# Designing a nanobody against a Microvirgula secretion protein

The starting design is a nanobody that sits on a secretion protein from Microvirgula, with all three of its CDR loops touching the target.

Target sequence: MNTTPIDTVTPFLAAHGIIAGTACLGRSDVVIGRRICLPALVLVYRQEGGELIVCDLAAGVQGGAVRAFLQLVRMLAAGVPQLQRIRGLFLERASDPALSRARARLARILEVKGACWQPVAGDDWLVYTLPGKGPDQCR

Starting design: EVQLVESGGGLVQPGGSLRLSCAASGGTVRSNIYGWFRQAPGKEREFVAAISWVLGITAYADSVKGRFTISADNSKNTAYLQMNSLKPEDTAVYYCAKQSLISYDDWGQGTLVTVSS

This is the structural model for those sequences.
Amino acid sequence: MNTTPIDTVTPFLAAHGIIAGTACLGRSDVVIGRRICLPALVLVYRQEGGELIVCDLAAGVQGGAVRAFLQLVRMLAAGVPQLQRIRGLFLERASDPALSRARARLARILEVKGACWQPVAGDDWLVYTLPGKGPDQCR
Amino acid sequence: EVQLVESGGGLVQPGGSLRLSCAASGGTVRSNIYGWFRQAPGKEREFVAAISWVLGITAYADSVKGRFTISADNSKNTAYLQMNSLKPEDTAVYYCAKQSLISYDDWGQGTLVTVSS
């Protein structure tokens, strides 16, 4: 049975002038998600059902990556009714301490909003249930 | 700075097996992706296998599917390439790479695998 979820995020972003490219695993032709580049933010994402998986997240050429990410989340929550949760694994990048601090700050902000850490395949993922989208199973 | 150290190469007879390791050092930095590439004498470097830590997804070149297996041990910051049913055509220098979905590659120095009688 084909259980590939319908990608409603990518068309929504396109309708708002944000064009996503393809993200592939390594140098292979295996597609794992989509990439958008905004002035403050570079995001690689994948939608599976009602869940948006943040595959990679980095600062763009301008500052304000945390604010830009939170603004993007609000836009998606309001405009993509199928989304229920966001989850991400935010790895430290030793060569970019400012990015690492921004990712840590983002995680704290999301935790205040009810996000929690859950183990997936040996790593802790931050899972955030969007407002009004069912019971908060964290905490 | 992140450094990659490959090990496990050597001489093996056709049909044999080897396991390559790629240990990352430089603190707690982990990659979203580990990849293996190889370069035979007189040929261009080619993709062999990749694994995403974030997604648990793997990819293989057609020439090695079913014979090679990539895996990772997050607790050791190490990726592995199990190579079974080796053929003379697999003779190459094998390189490990750490990759980001967004930008940079870091490469190791390479480990030689020779498959011959």

Numbering runs sequentially along each chain, not by an antibody scheme. Every structure and binding outcome here comes from computation rather than experiment.

CDR3 lays L101 and I102 on a largely hydrophobic patch around target V42, V44 and C55. CDR2 covers target L25, I32 and W125, CDR1 reaches target D123, and framework F37 and F47 rest on target R27 and S28. This design is the current lead.

## S to N at position 100

In CDR3, S100 hydrogen-bonds to target D56. Is asparagine predicted to improve binding or spoil it?

It tends to spoil it, and no reliable pose emerges. Asparagine can also hydrogen-bond, so its extra size may be the difficulty. Serine stays.

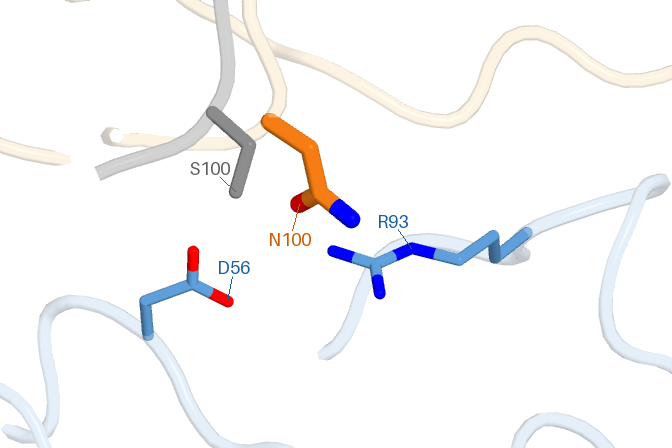
S to N at position 100, overlaid on the earlier pose near target D56 and R93, with old side chains gray, new ones orange and target residues blue. The close-ups each come from a single predicted structure, whose polar contacts are dashed; only those that persist from model to model count as bonds in the text.

## T to N at position 58, S to W at 100, L to K at 101

CDR2's T58 grazes target L25, S100 bonds to target D56, and L101 nestles among target I32, V44, C55 and D56. What happens to predicted affinity?

It decreases, leaving the pose uncertain, and the lead stands. Burying lysine's charge or crowding in tryptophan could each be costly, but the mutations cannot be separated.

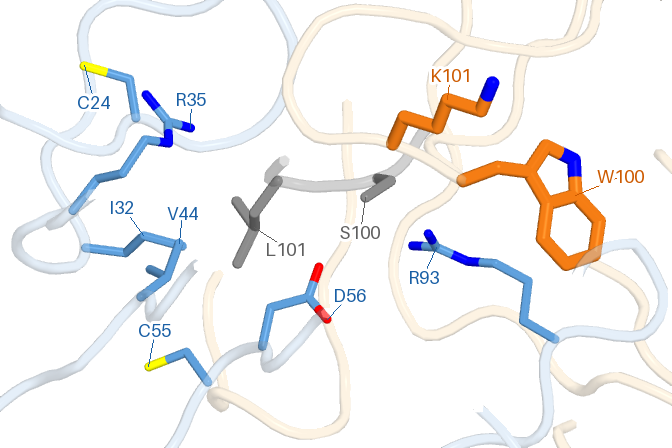
S to W at position 100 and L to K at 101, overlaid on the earlier pose near target I32, V44 and D56.

## V to R at position 29, I to Y at 102

CDR1's V29 has no lasting contact, while I102 lies against target V42, D56, L57 and A58. Is this pair a help, a hindrance or neither?

A predicted hindrance, so it is dropped. The binder finds no dependable placement; perhaps tyrosine is too large for isoleucine's site, though arginine may contribute.

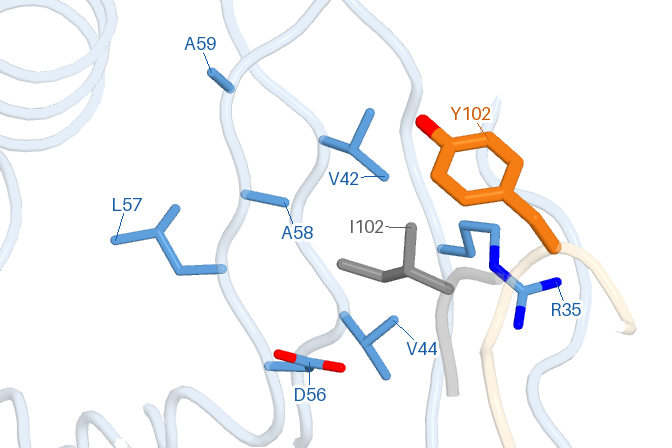
I to Y at position 102, overlaid on the earlier pose near target V42, L57 and A58.

## S to Y at position 52, V to G at 54

In CDR2, S52 only brushes target L25, and V54 leans on target W125. What affinity change is expected?

A large increase, making this design the current lead. Y52 packs against target I32 and C55 and hydrogen-bonds to the latter's backbone. Binder L55 moves from those residues to target I53, and G54 makes little contact. Tyrosine plausibly fills space that serine leaves empty, with glycine perhaps letting the loop adjust.

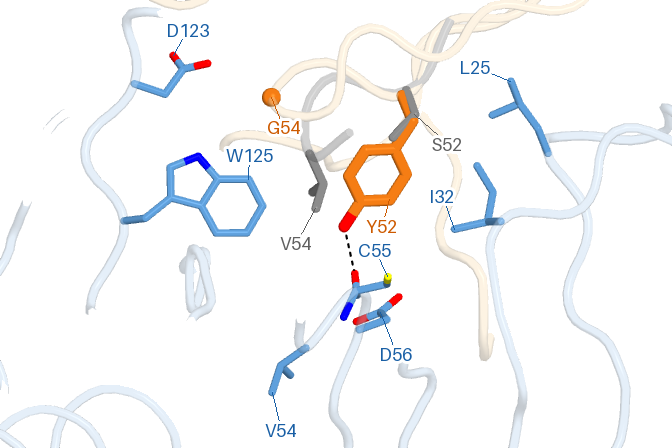
S to Y at position 52 and V to G at 54, with target I32, C55 and W125.

## Y to D at position 104

CDR3's Y104 lies against target R93 and hydrogen-bonds to target R93 and S95. Does aspartate improve or spoil modelled binding?

It improves it, and this design takes the lead. D104 keeps only a backbone hydrogen bond to target R93. Negative charge near arginine may help, but no salt bridge appears, and the contacts leave the gain unexplained.

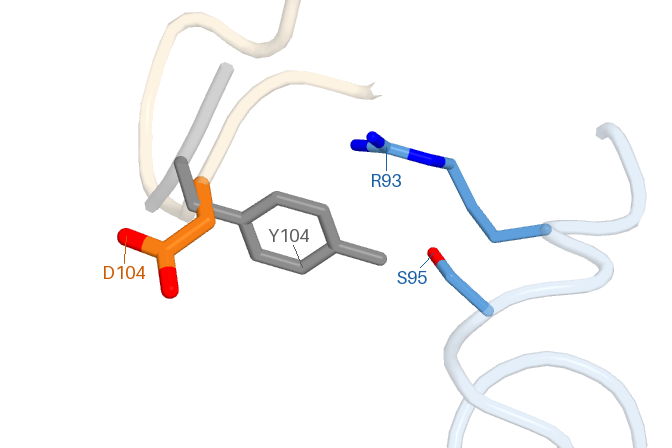
Y to D at position 104, with target R93 and S95.

## V to S at position 29, R to G at 30, D to Y at 104

V29 remains free, and its CDR1 neighbor R30 touches target L91 and forms a salt bridge with target D123. D104 bonds to target R93 through backbone. How does predicted affinity respond?

It increases, and all three mutations carry forward. Backbone hydrogen bonds now join S29 to target R93, G30 to target E92 and R103, and binder T28 to target E92 and A94. Y104 again rests on target R93. Since tyrosine alone fares worse than aspartate in the earlier comparison, the gain probably comes from CDR1 settling closer.

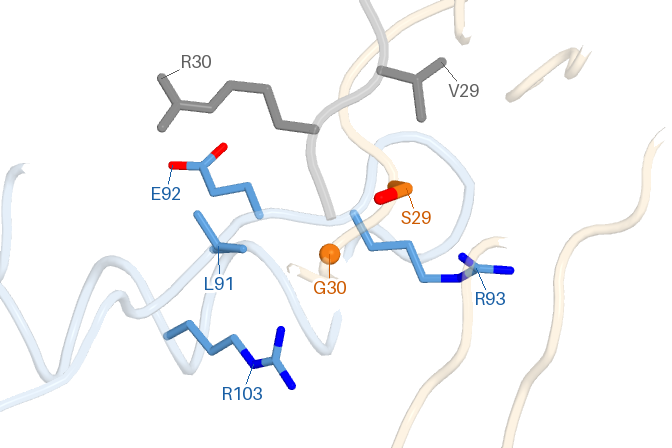
V to S at position 29 and R to G at 30, with the old binder overlaid on the new pose beside target E92, R93 and R103.

## G to P at position 26, L to F at 101

CDR1's G26 skims target A94. L101 fills its hydrophobic site, with backbone bonds to target R35 and D56. Help, hindrance or neither?

A major hindrance in the prediction, so neither is kept. F101 additionally reaches target A23 and C24, but S100 loses its hydrogen bond and P26 holds no contact. The ring may be too bulky, or proline may distort CDR1.

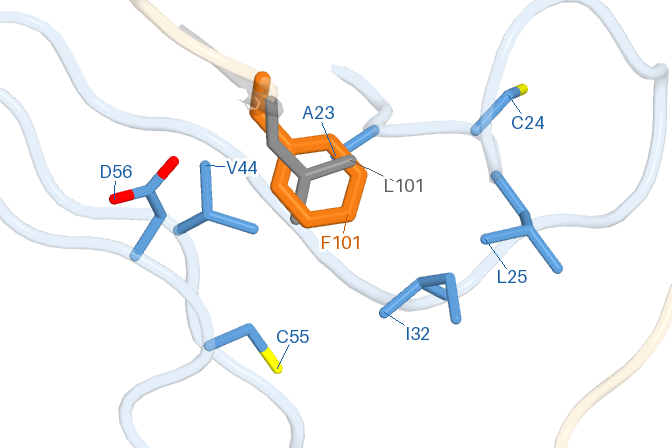
L to F at position 101, with target A23, C24, I32 and V44.

## N to P at position 32, W to Y at 53

CDR1's N32 touches target L89, and CDR2's W53 rests on target D123. What change should we expect in affinity?

An increase, giving a new lead. P32 contacts both target L89 and L91, and Y53 stays on target D123, although binder D105 loses its salt bridge to target R27. Proline's nonpolar ring probably suits the two leucines and may steady the loop.

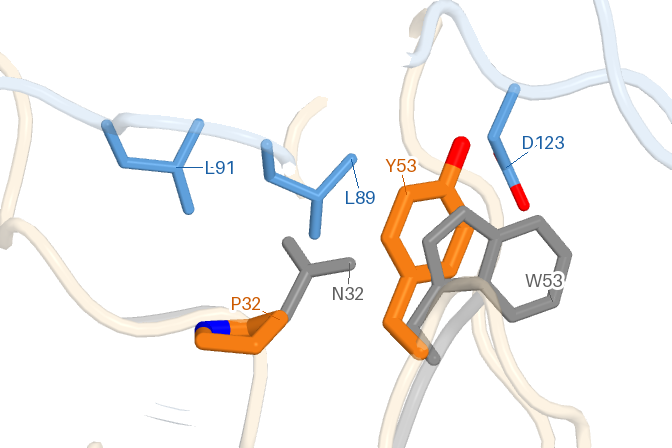
N to P at position 32 and W to Y at 53, with target L89, L91 and D123.

## G to H at position 30, Y to R at 53

G30 bonds through its backbone to target E92 and R103, while Y53 covers target D123. Is binding predicted to improve or suffer?

It suffers, and the lead holds. R53 gains a salt bridge to target D123 and H30 touches target R93, but the hydrogen bonds from binder positions 28 to 30 vanish. A side chain at 30 probably prevents close approach.

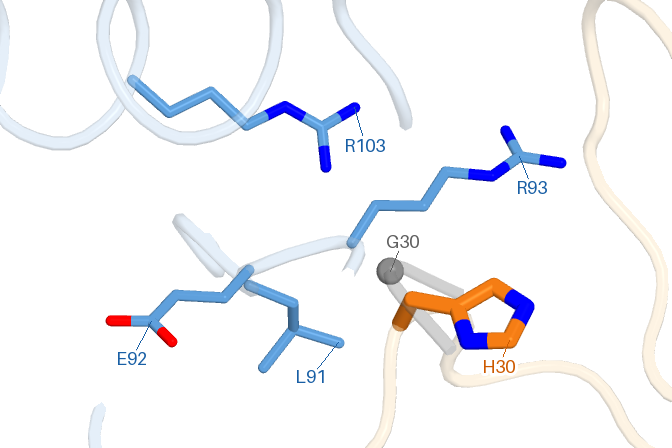
G to H at position 30, with target E92, R93 and R103.

## T to Y at position 28, A to I at 59

T28 hydrogen-bonds to the backbone of target E92 and A94, and CDR2's A59 sits against target L25 and V30. What is the effect on computed affinity?

It falls sharply, with no trustworthy pose, and both are discarded. Either larger side chain could overcrowd a close contact.

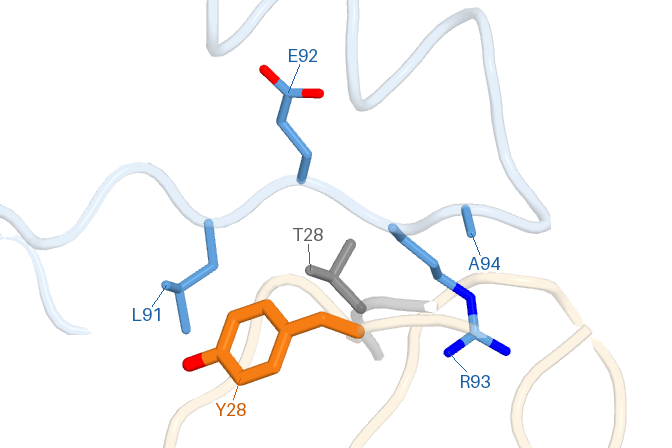
T to Y at position 28, overlaid on the earlier pose near target E92 and A94.

## G to A at position 54, D to E at 106

G54 now has a backbone bond to target D123, and CDR3's D106 forms a salt bridge with target R93. What is your verdict: help or hindrance?

Neither, really, in the prediction, so the lead stays. A54 touches target L89, D123 and W125, while E106 keeps the bridge and bonds to target S95. Binder S29 loses its hydrogen bond, perhaps offsetting these additions.

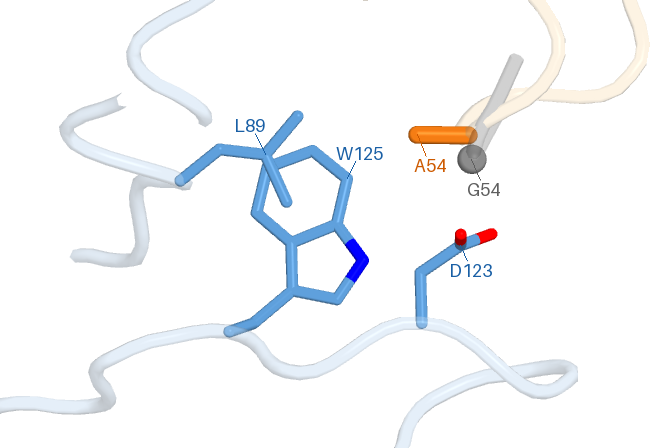
G to A at position 54, with target L89, D123 and W125.

## Q to F at position 99, Y to N at 104

CDR3's Q99 scarcely meets target G26, and Y104 lies on target R93. What is the expected affinity change?

A large decrease, and the pair is dropped. F99 presses on target G26 and R27, N104 hardly reaches target R93, and binder F47, A59 and L101 each lose a contact. Because similarly sized aspartate is accepted at 104 earlier, phenylalanine wedging the surfaces apart is the likelier cause.

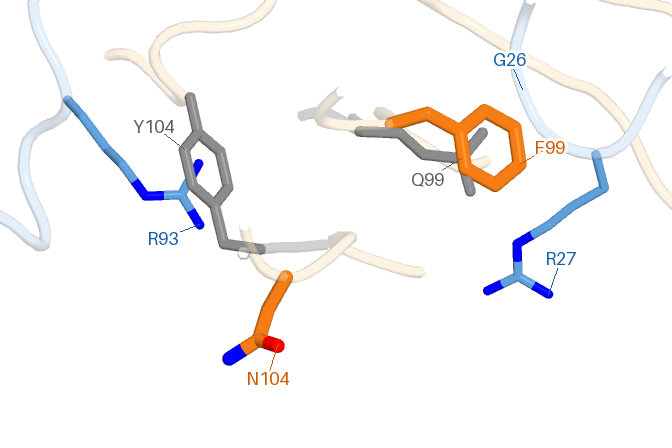
Q to F at position 99 and Y to N at 104, with target G26, R27 and R93.

## G to V at position 30, I to V at 51

G30 makes its backbone bonds to target E92 and R103, while CDR2's I51 grazes target L25. Do two valines improve or spoil predicted binding?

They spoil it badly and are not kept. V51 still grazes target L25, but V30 only brushes target L91 and E92, and CDR1's hydrogen bonds disappear. As with histidine, this suggests little room at position 30.

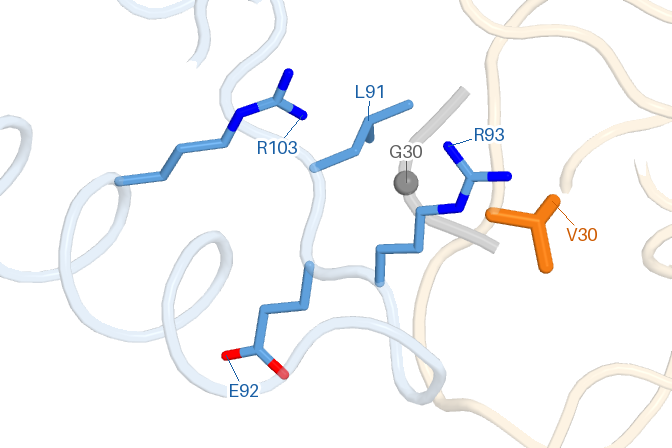
G to V at position 30, with target L91, E92 and R103.

## Y to S at position 53, I to F at 102

Y53 rests on target D123, and I102 fits among target V42, V44, L57 and A58. How is modelled affinity affected?

It decreases, leaving the lead in place. S53 hydrogen-bonds to target D123 and F102 adds target L43, but S100 loses its bond. The ring may fit poorly at 102, as suspected for tyrosine, or position 53 may miss its packing.

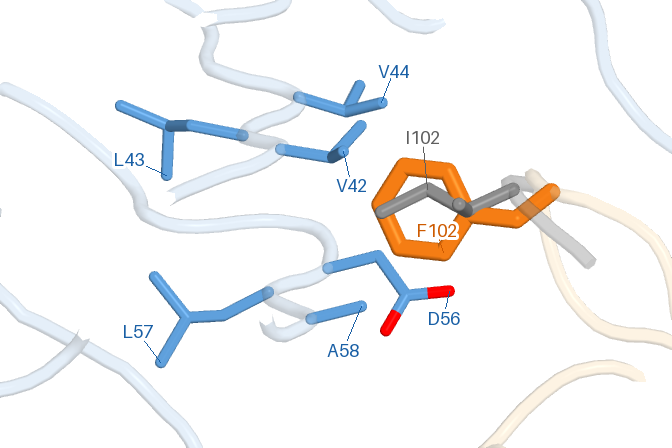
I to F at position 102, with target V42, L43, V44 and L57.

## Y to W at position 53, Y to F at 104

These tyrosines lie on target D123 and R93, respectively. Would other rings help or hinder?

Neither, by prediction, and the tyrosines stay. W53 adds target L89, F104 keeps target R93, and S100's bond lapses. Neither hydroxyl seems essential, which also points to P32 as the source of the earlier paired gain.

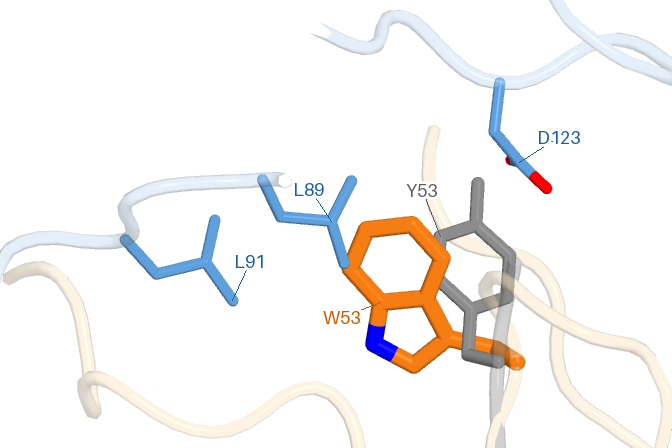
Y to W at position 53, with target L89, L91 and D123.

## G to N at position 54, T to Y at 58

G54 bonds to target D123, and T58 brushes target L25 and V30. What affinity change do we expect?

None to speak of, so the lead is unchanged. N54 hydrogen-bonds to target V120 and D123 and touches target W125, while Y58 stays peripheral and S100 loses its bond. Both positions appear to have spare room.

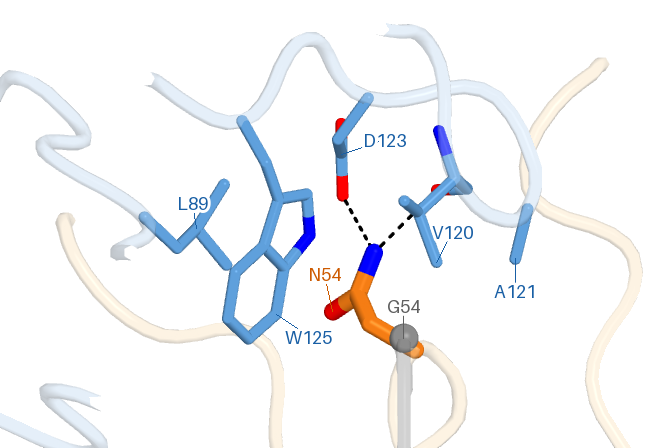
G to N at position 54, with target V120, D123 and W125.

## What this target wants from a binder

The best design carries S29, G30, P32, Y52, Y53 and G54. It has a confidently modelled interface and is predicted to bind far better than the start.

Final design: EVQLVESGGGLVQPGGSLRLSCAASGGTSGSPIYGWFRQAPGKEREFVAAIYYGLGITAYADSVKGRFTISADNSKNTAYLQMNSLKPEDTAVYYCAKQSLISYDDWGQGTLVTVSS

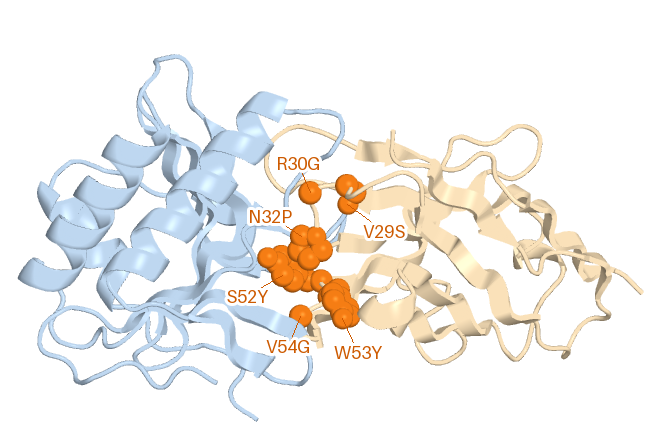
The final complex, with the target pale blue, the binder pale orange and side chains that differ from the start as orange spheres.

The predictions favor aliphatic L101 and I102 on the target's hydrophobic patch, with small S100 beside them. They favor Y52 against target I32 and C55, and P32 against target L89 and L91. In CDR1, they favor compact T28, S29 and especially G30, which let the backbone bond along target E92 to A94.

Binder positions 53 and 104 accept different aromatic rings, and 54, 58 and 106 tolerate some variation. The predictions discourage a side chain at 30, charge at 101 and added bulk at 28, 59 or 99 to 102, though most of this evidence comes from combined mutations. Extra contacts often bring no predicted gain when they disturb the fit elsewhere.